User: What surface does this nanobody cover on its target, an HPr family phosphocarrier protein from Oscillospiraceae?

Target: MYSTNIAISGIEKARAFVALTAKYPQIKITLNHNEYSIDAHSIIGILSLDLSKPIYLEAESDDMDAFIEELKPFTV

Starting nanobody: EVQLVESGGGLVQPGGSLTLSCAASGSLASFKVVAWYRQAPGKKRELVAGIGTAGNILYMDSVKGRFTISRDNAKNSVYLQMNSLRAEDTAVYYCTAHELGYDSGGFIAYWGQGTLVTVSS

Predicted starting complex, target first:
Amino acid sequence: MYSTNIAISGIEKARAFVALTAKYPQIKITLNHNEYSIDAHSIIGILSLDLSKPIYLEAESDDMDAFIEELKPFTV
Amino acid sequence: EVQLVESGGGLVQPGGSLTLSCAASGSLASFKVVAWYRQAPGKKRELVAGIGTAGNILYMDSVKGRFTISRDNAKNSVYLQMNSLRAEDTAVYYCTAHELGYDSGGFIAYWGQGTLVTVSS
């Protein structure tokens, strides 16, 4: 289990983030915002979030070192 | 639990404009995302534009700069302004509304019946 806070500031970063998560369909990635959670692979889910605030990300997989490295530009 | 009815489709020449409207039978204010999809003959249904409750707006690349999505929660309506229309925009356009499902992580989508847009000289 890996967790961190991320920032997706604006729709351009949202598109980049979904493109990143699409490279790792095997990683279970959850974005947590207030009292609800969404699948980070879902563009509809990301559109539902308040992107002006940090988002709590949780990821679960046996091998996610590459994902964590690529996630760094979003990490706050 | 919501019904969506699209209108405004029709035949238009290349370079023309159309405004699609989507009227909801209930409140759209509780829906996290409203969106327009389209399906051209022989093609997969694709997301054209979406707008979230926090004001996030997404357009597919081929319509960016030409189409504008908006929502009016007071009128329970969603709009798609389509400018500079091209033959490739010919499709049935569907209005959708998305709400959180019973469990976290999922969405329930409600779909209209669709309105046909034909761009032809």

Model: It covers a largely hydrophobic helical patch formed by target Ile43, Ile44, Gly45, Leu47 and Ser48. On one side, CDR2 reaches target Ile11 and Arg15; on the other, CDR3 meets a strand carrying target Tyr36 and Ile38. Numbering is sequential along each chain, with no antibody scheme. All structures and binding effects here are computed predictions, not measurements.

User: For the first trial, is Gly105Val a good idea or a bad idea for binding?

Model: Neither, really: predicted binding holds steady. Glycine in this CDR3 position grazes target Ser37, Ile38 and Asp39, while valine grazes only Ser37, and binder Phe107 loses its packing against target Ile44. The parent sequence, meaning the best design so far, stays unchanged.

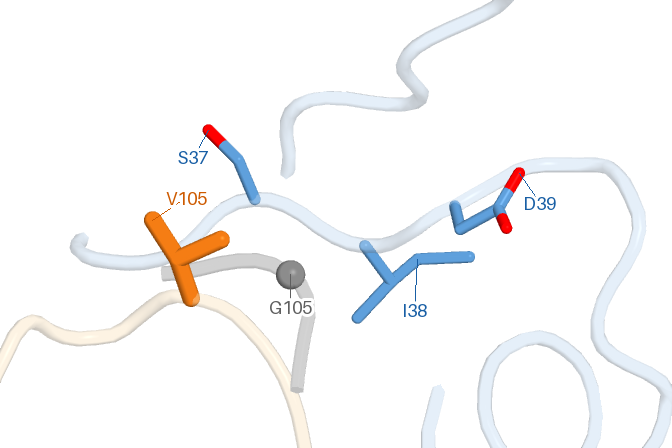
Gly105Val, with the old residue gray, the new one orange, and target Ser37, Ile38 and Asp39 blue. These views use one predicted model apiece and draw its polar contacts as dashes; the description keeps to bonds found in a majority of the models.

User: Do Gly50Asp, Asn56Ser, Leu100Ile and Phe107Ile together disrupt association with the target?

Model: Yes, predicted association is severely disrupted, and they are dropped. In the parent sequence, Asn56 hydrogen-bonds to the backbone of target Leu47 and Leu49, Leu100 rests on target Tyr36, and Phe107 spans strand and helix. The variant has no reliable placement. Aspartate may bring a charge too near target Leu47, but its effect is not isolated.

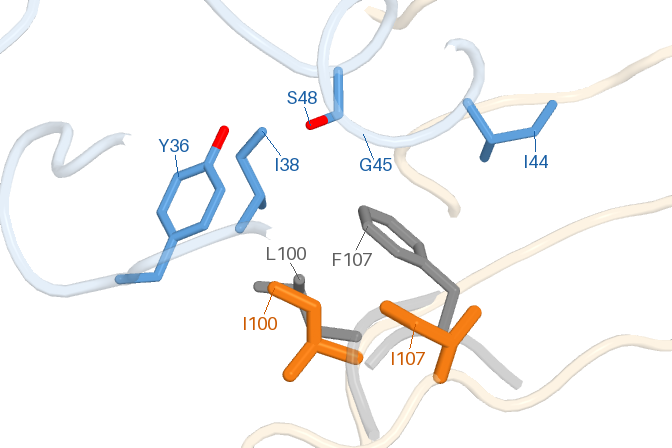
Phe107Ile and Leu100Ile overlaid on the parent pose, beside target Tyr36, Ile38 and Ile44.

User: How do Val33His, Asn56Tyr and Ile57Met affect the thermodynamic favourability of binding?

Model: It is predicted to fall steeply, so the parent sequence stays. Binder Val33 sits against target Ile44, Leu47 and Ser48, Asn56 bonds to the target backbone, and Ile57 makes only glancing contact. Histidine and tyrosine may crowd their sites, though no dependable complex emerges to show it.

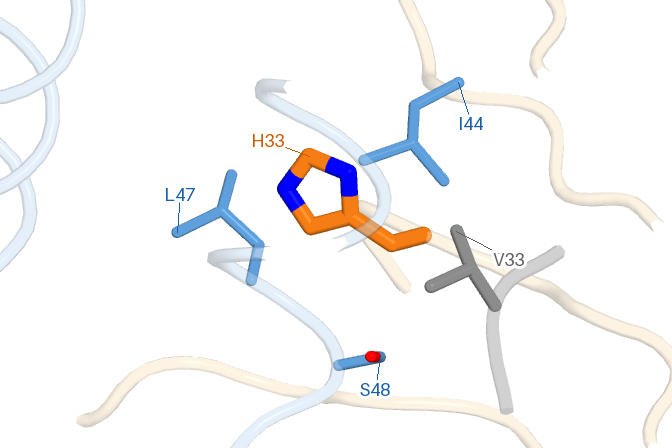
Val33His with target Ile44, Leu47 and Ser48.

User: Phe107Leu on its own: good idea or bad?

Model: Good idea: predicted affinity rises, and Leu107 is carried forward. Phenylalanine contacts target Ile38, Ile44, Gly45 and Ser48; leucine keeps Ile44 and Ser48. The binder's framework Tyr37 and Leu47 now also meet target Ile44, although binder Asn56 and Leu58 give up some contacts. The smaller side chain plausibly lets the framework settle closer to the helix.

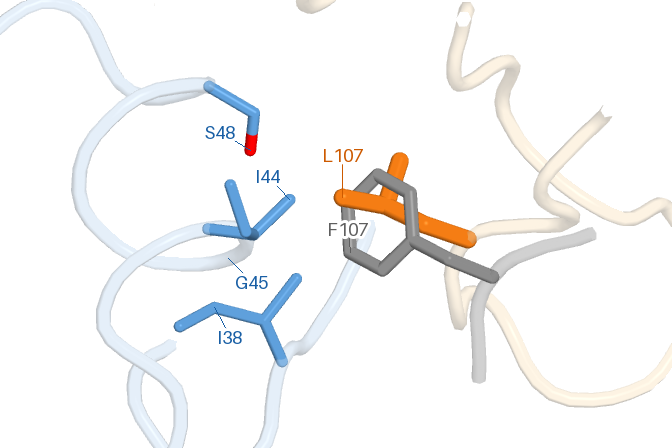
Phe107Leu with target Ile38, Ile44, Gly45 and Ser48.

User: Does combining Val33Gly, Ile51Leu and Leu100Gln disrupt association?

Model: Yes, drastically in the prediction, which finds no convincing bound arrangement, so none is kept. Glycine removes the side chain covering target Ile44, Leu47 and Ser48, and glutamine puts a polar group where leucine meets target Tyr36. Either could cost hydrophobic contact. Binder Ile51 only brushes target Leu47 to begin with.

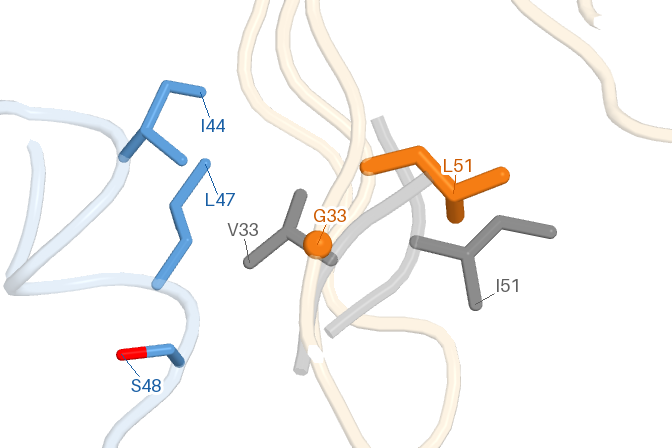
Val33Gly and Ile51Leu with target Ile44, Leu47 and Ser48.

User: What happens to the favourability of binding with Ile57Leu, Leu100Gly, Ser104Arg and Leu107Tyr?

Model: Computed favourability goes down, and the set is discarded. Gly100 gives up most of the contact with target Tyr36. Tyr107 lies against target Ile38 and Gly45 instead of Ile44 and Ser48, and binder Tyr37 also leaves target Ile44. Positions 57 and 104 remain peripheral, so lost packing is the likelier cause.

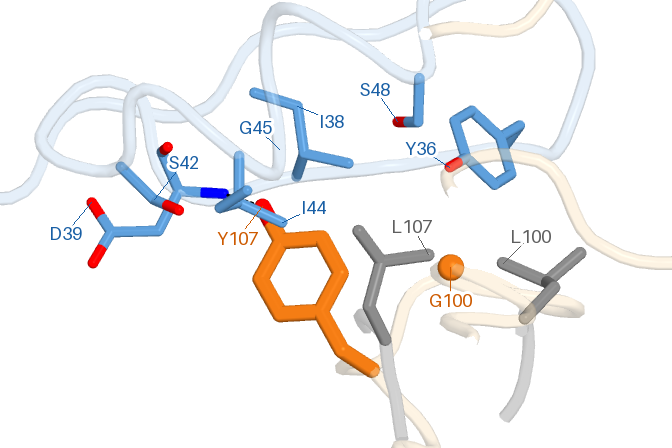
Leu107Tyr and Leu100Gly with target Tyr36, Ile38, Ile44, Gly45 and Ser48.

User: Are Gly50Arg, Gly52Asn, His98Asn and Leu107Tyr a good idea or a bad one?

Model: A bad one: predicted binding drops sharply, and the parent sequence stands. Both binder glycines lie at the edge of target Leu47, while His98 and Leu107 press on target Ile44. These mutations alter the partners of both hydrophobic residues at once, and without a trustworthy pose the blame cannot be divided.

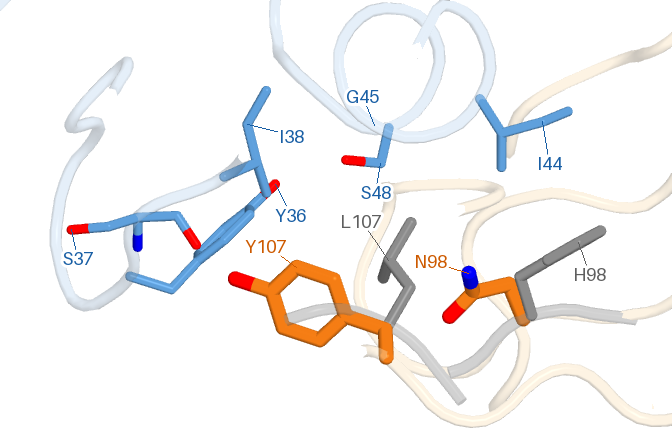
Leu107Tyr and His98Asn overlaid on the parent pose, near target Ile38, Ile44 and Ser48.

User: Is association disrupted by Gly52Glu, Ile57Trp and Leu107Tyr?

Model: Yes, modelled association suffers greatly, and they are rejected. The set adds a charge near target Leu47 and a large ring near target Ile11, and replaces the leucine touching target Ile44 and Ser48. Crowding or charge burial could be responsible, but the variant's position is too uncertain to tell.

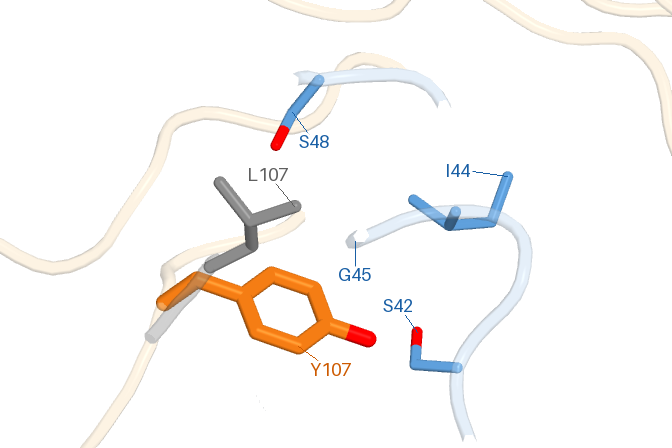
Leu107Tyr overlaid on the parent pose, with target Ser42, Ile44, Gly45 and Ser48.

User: How does Val33Gln alone affect thermodynamic favourability?

Model: It plunges in the prediction, leaving no credible pose, so valine stays. Here the loss belongs to one mutation. Glutamine is longer and carries an amide that needs hydrogen-bond partners, which probably suits the space against target Ile44 and Leu47 poorly.

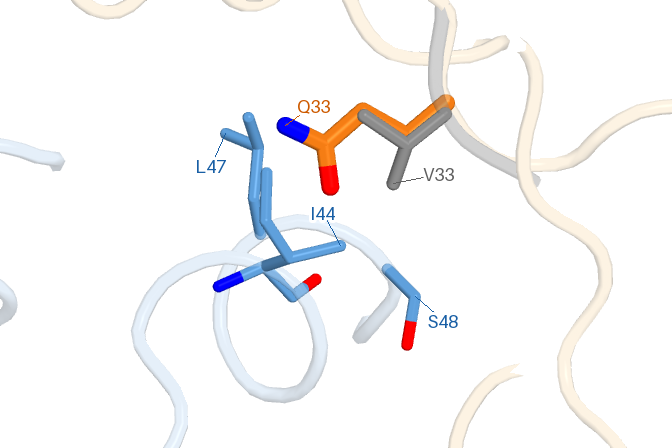
Val33Gln overlaid on the parent pose, with target Ile44, Leu47 and Ser48.

User: Tyr102Arg with Gly105Val: good idea or bad?

Model: Good idea: expected affinity rises, and both join the parent sequence. Position 102 has no consistent target contact before or after, and Val105 only skims target Ser37. However, binder Ser104 and Gly106 gain backbone hydrogen bonds to that serine's backbone, and Ser104 meets target Tyr36. CDR3 seems to align better with the strand. Gly105Val alone is neutral in the starting design, so the gain may depend on Arg102 or Leu107.

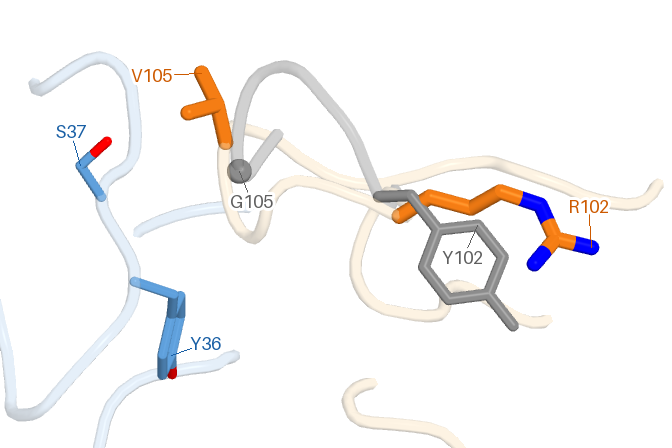
Gly105Val and Tyr102Arg with target Tyr36 and Ser37.

User: Do Val33Ala and Ile57Thr disrupt association?

Model: Yes, predicted association is much weaker, and the pair is dropped. Alanine retains only faint contact with target Ile44 and Ser48, while threonine, like isoleucine, grazes target Ile11. Binder Tyr37 loses its packing on target Ile44, Thr53 its hydrogen bond to target Ser48, and Lys64 its salt bridge with target Glu12. Either mutation could underlie this wider loosening.

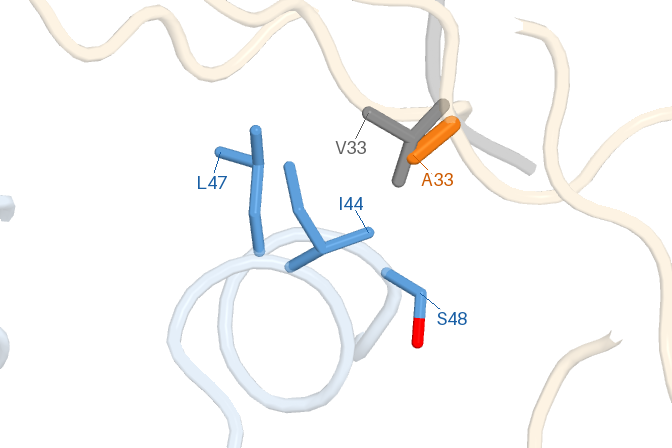
Val33Ala with target Ile44, Leu47 and Ser48.

User: How does favourability respond to Gly52Asn, Asn56Met, Leu58Met and Gly101Ile?

Model: It is predicted to go up, and all four are kept. Asn52 hydrogen-bonds to the backbone of target Leu47. Where Asn56 has only light contact, Met56 spreads over target Gly10, Ile11, Ala14, Leu47 and Leu51. Met58 adds target Ala14 and Val18 to leucine's contacts, and Ile101 brushes target Glu35 and Tyr36. Some contacts elsewhere are exchanged. The flexible methionines appear to fill the hydrophobic surface between helices, though no mutation can claim the gain alone.

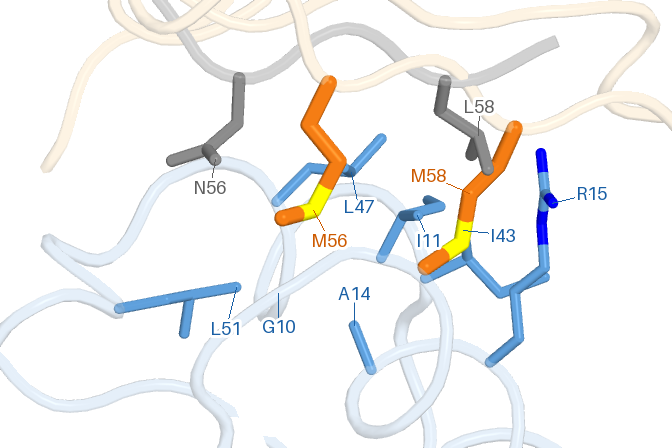
Leu58Met and Asn56Met with target Ile11, Ala14, Arg15, Ile43, Leu47 and Leu51.

User: Is Arg102Lys plus Gly106Ser a good idea or a bad idea?

Model: Bad idea: computed binding drops, so neither stays. In the current parent sequence, Arg102 lies against target Glu35 and Tyr36 and forms a salt bridge with the glutamate. Lysine preserves all that, but the backbone bonds from binder 106 to target Ser37 and binder Asp103 to target Glu35 disappear. Glycine may permit a loop shape that serine resists.

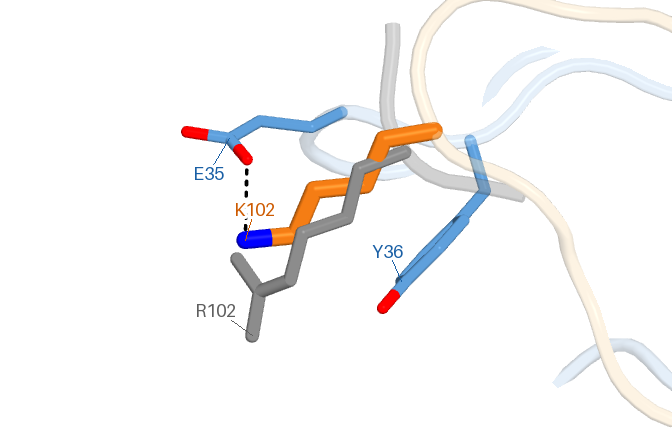
Arg102Lys with target Glu35 and Tyr36.

User: Does Leu100Ile with Val105His disrupt association?

Model: Yes, modelled association weakens, and the parent sequence is retained. Ile100 keeps target Tyr36 but loses Ser48. His105 gains a hydrogen bond to target Ser37 but gives up valine's contact with Ile38. Binder Met56 and Arg102 also lose packing, and the new bond apparently cannot compensate.

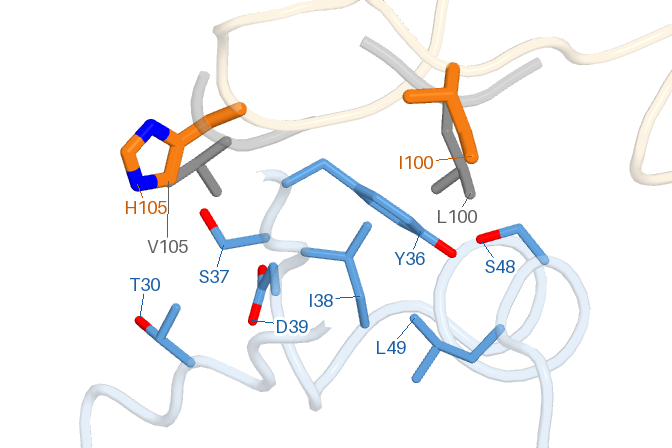
Val105His and Leu100Ile with target Tyr36, Ser37, Ile38 and Ser48.

User: What do Val33Trp and Ser104Leu do to thermodynamic favourability?

Model: They lower it greatly in the prediction and are discarded. Tryptophan still reaches target Ile44 and Leu47, but the binder's own Leu47 comes away from target Ile43 and Ile44. Position 104 has little contact either way, suggesting that the bulky ring props the surfaces apart.

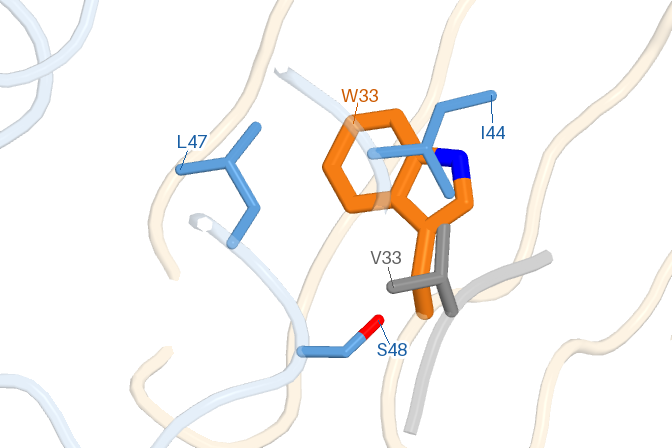
Val33Trp with target Ile44, Leu47 and Ser48.

User: Val33Ala, Ile57Ala and Glu99Asn: good idea or bad?

Model: Good idea: predicted affinity rises, and all three are carried forward. Ala33 touches the helix more lightly than valine, Ala57 loses a backbone hydrogen bond to target Arg15, and position 99 has no lasting contact either way. Meanwhile binder Ala35 gains packing on target Ile44, and Leu107 on target Gly45. The contacts do not fully explain the gain. Since Val33Ala fares badly alongside Ile57Thr in an earlier parent sequence, context seems to matter.

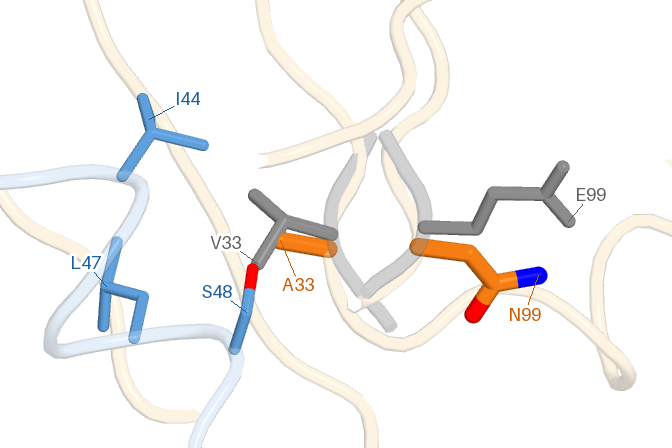
Val33Ala and Glu99Asn with target Ile44, Leu47 and Ser48.

User: Does Gly50Lys disrupt the binder's association?

Model: Yes, predicted association collapses, with no reliable complex, so glycine remains. It lies just off target Ile44 and Leu47, where there is probably neither room for a long side chain nor a partner for its charge. That reading also fits the sets containing Gly50Asp and Gly50Arg.

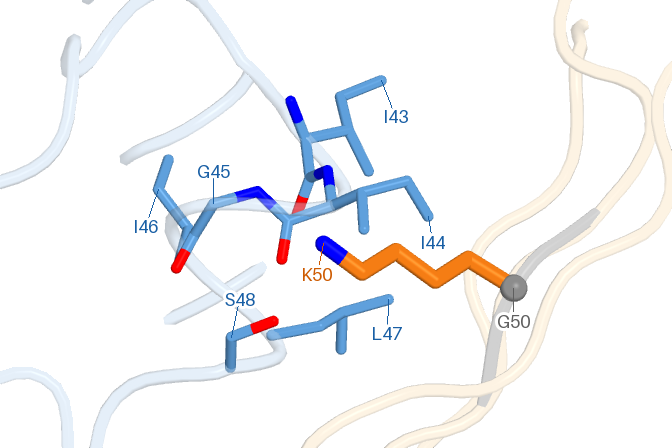
Gly50Lys overlaid on the parent pose, with target Ile43, Ile44 and Leu47.

User: How is the favourability of binding affected by Ile101Met?

Model: It is essentially unaffected in the prediction, and isoleucine stays. Both side chains skim target Glu35 and Tyr36, with methionine also brushing Ser37. This position seems too peripheral for the swap to matter.

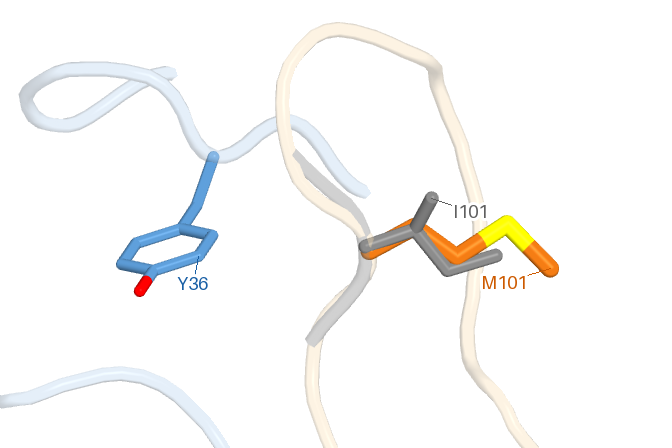
Ile101Met with target Tyr36.

User: Are Asn52Met, Ser104Arg and Leu107Val a good idea or a bad idea?

Model: Bad idea: expected binding drops a long way, and they are rejected. Met52 contacts target Leu47 and Leu51 but cannot supply asparagine's hydrogen bond. The shorter Val107 scarcely reaches target Ile38, Ile44 and Gly45, while Arg104 stays marginal. Both the lost bond and the looser packing may contribute.

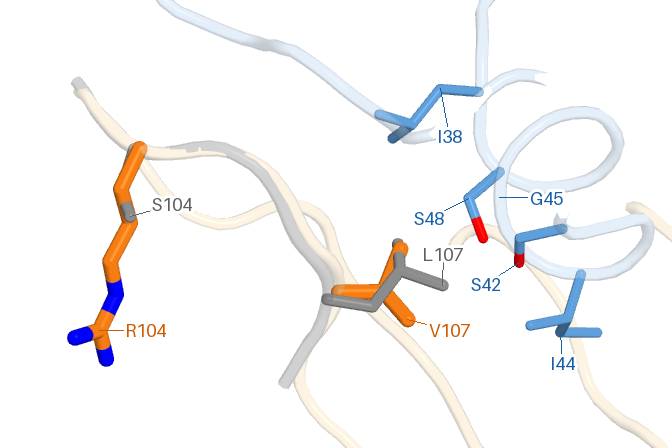
Leu107Val and Ser104Arg with target Ile38, Ile44, Gly45 and Ser48.

User: Which design is best overall?

Model: The one carrying Val33Ala, Gly52Asn, Asn56Met, Ile57Ala, Leu58Met, Glu99Asn, Gly101Ile, Tyr102Arg, Gly105Val and Phe107Leu. It is predicted to bind far better than the start, with a confidently modelled interface.

Its sequence: EVQLVESGGGLVQPGGSLTLSCAASGSLASFKAVAWYRQAPGKKRELVAGINTAGMAMYMDSVKGRFTISRDNAKNSVYLQMNSLRAEDTAVYYCTAHNLIRDSVGLIAYWGQGTLVTVSS

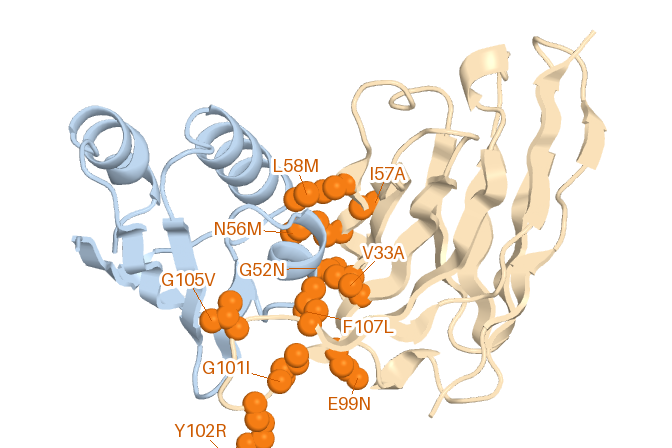
The whole final complex, with the target pale blue, the binder pale orange and the changed side chains as orange spheres.

User: So what does this target want from a binder?

Model: The predictions favour close, mostly nonpolar cover over target Ile44 and Leu47. Binder Ala35, Leu47, His98 and Leu107 surround the isoleucine. At 107, leucine beats phenylalanine, while tyrosine, isoleucine and valine appear only in losing combinations.

In CDR2, the favoured combination has a hydrogen-bonding asparagine at 52 and flexible methionines at 56 and 58, reaching from target Leu47 toward Ala14. In CDR3, it has Leu100 on target Tyr36, a positive side chain at 102 beside target Glu35, and Val105 against target Ser37 and Ile38, with Asp103 and Gly106 bonding to the target backbone.

The predictions argue against charged side chains at binder 50, where glycine works, and against long polar or bulky ones at 33, where valine or, in a suitable context, alanine fits. More tentatively, they disfavour replacing binder Leu100 or Gly106, which help hold CDR3 along the strand.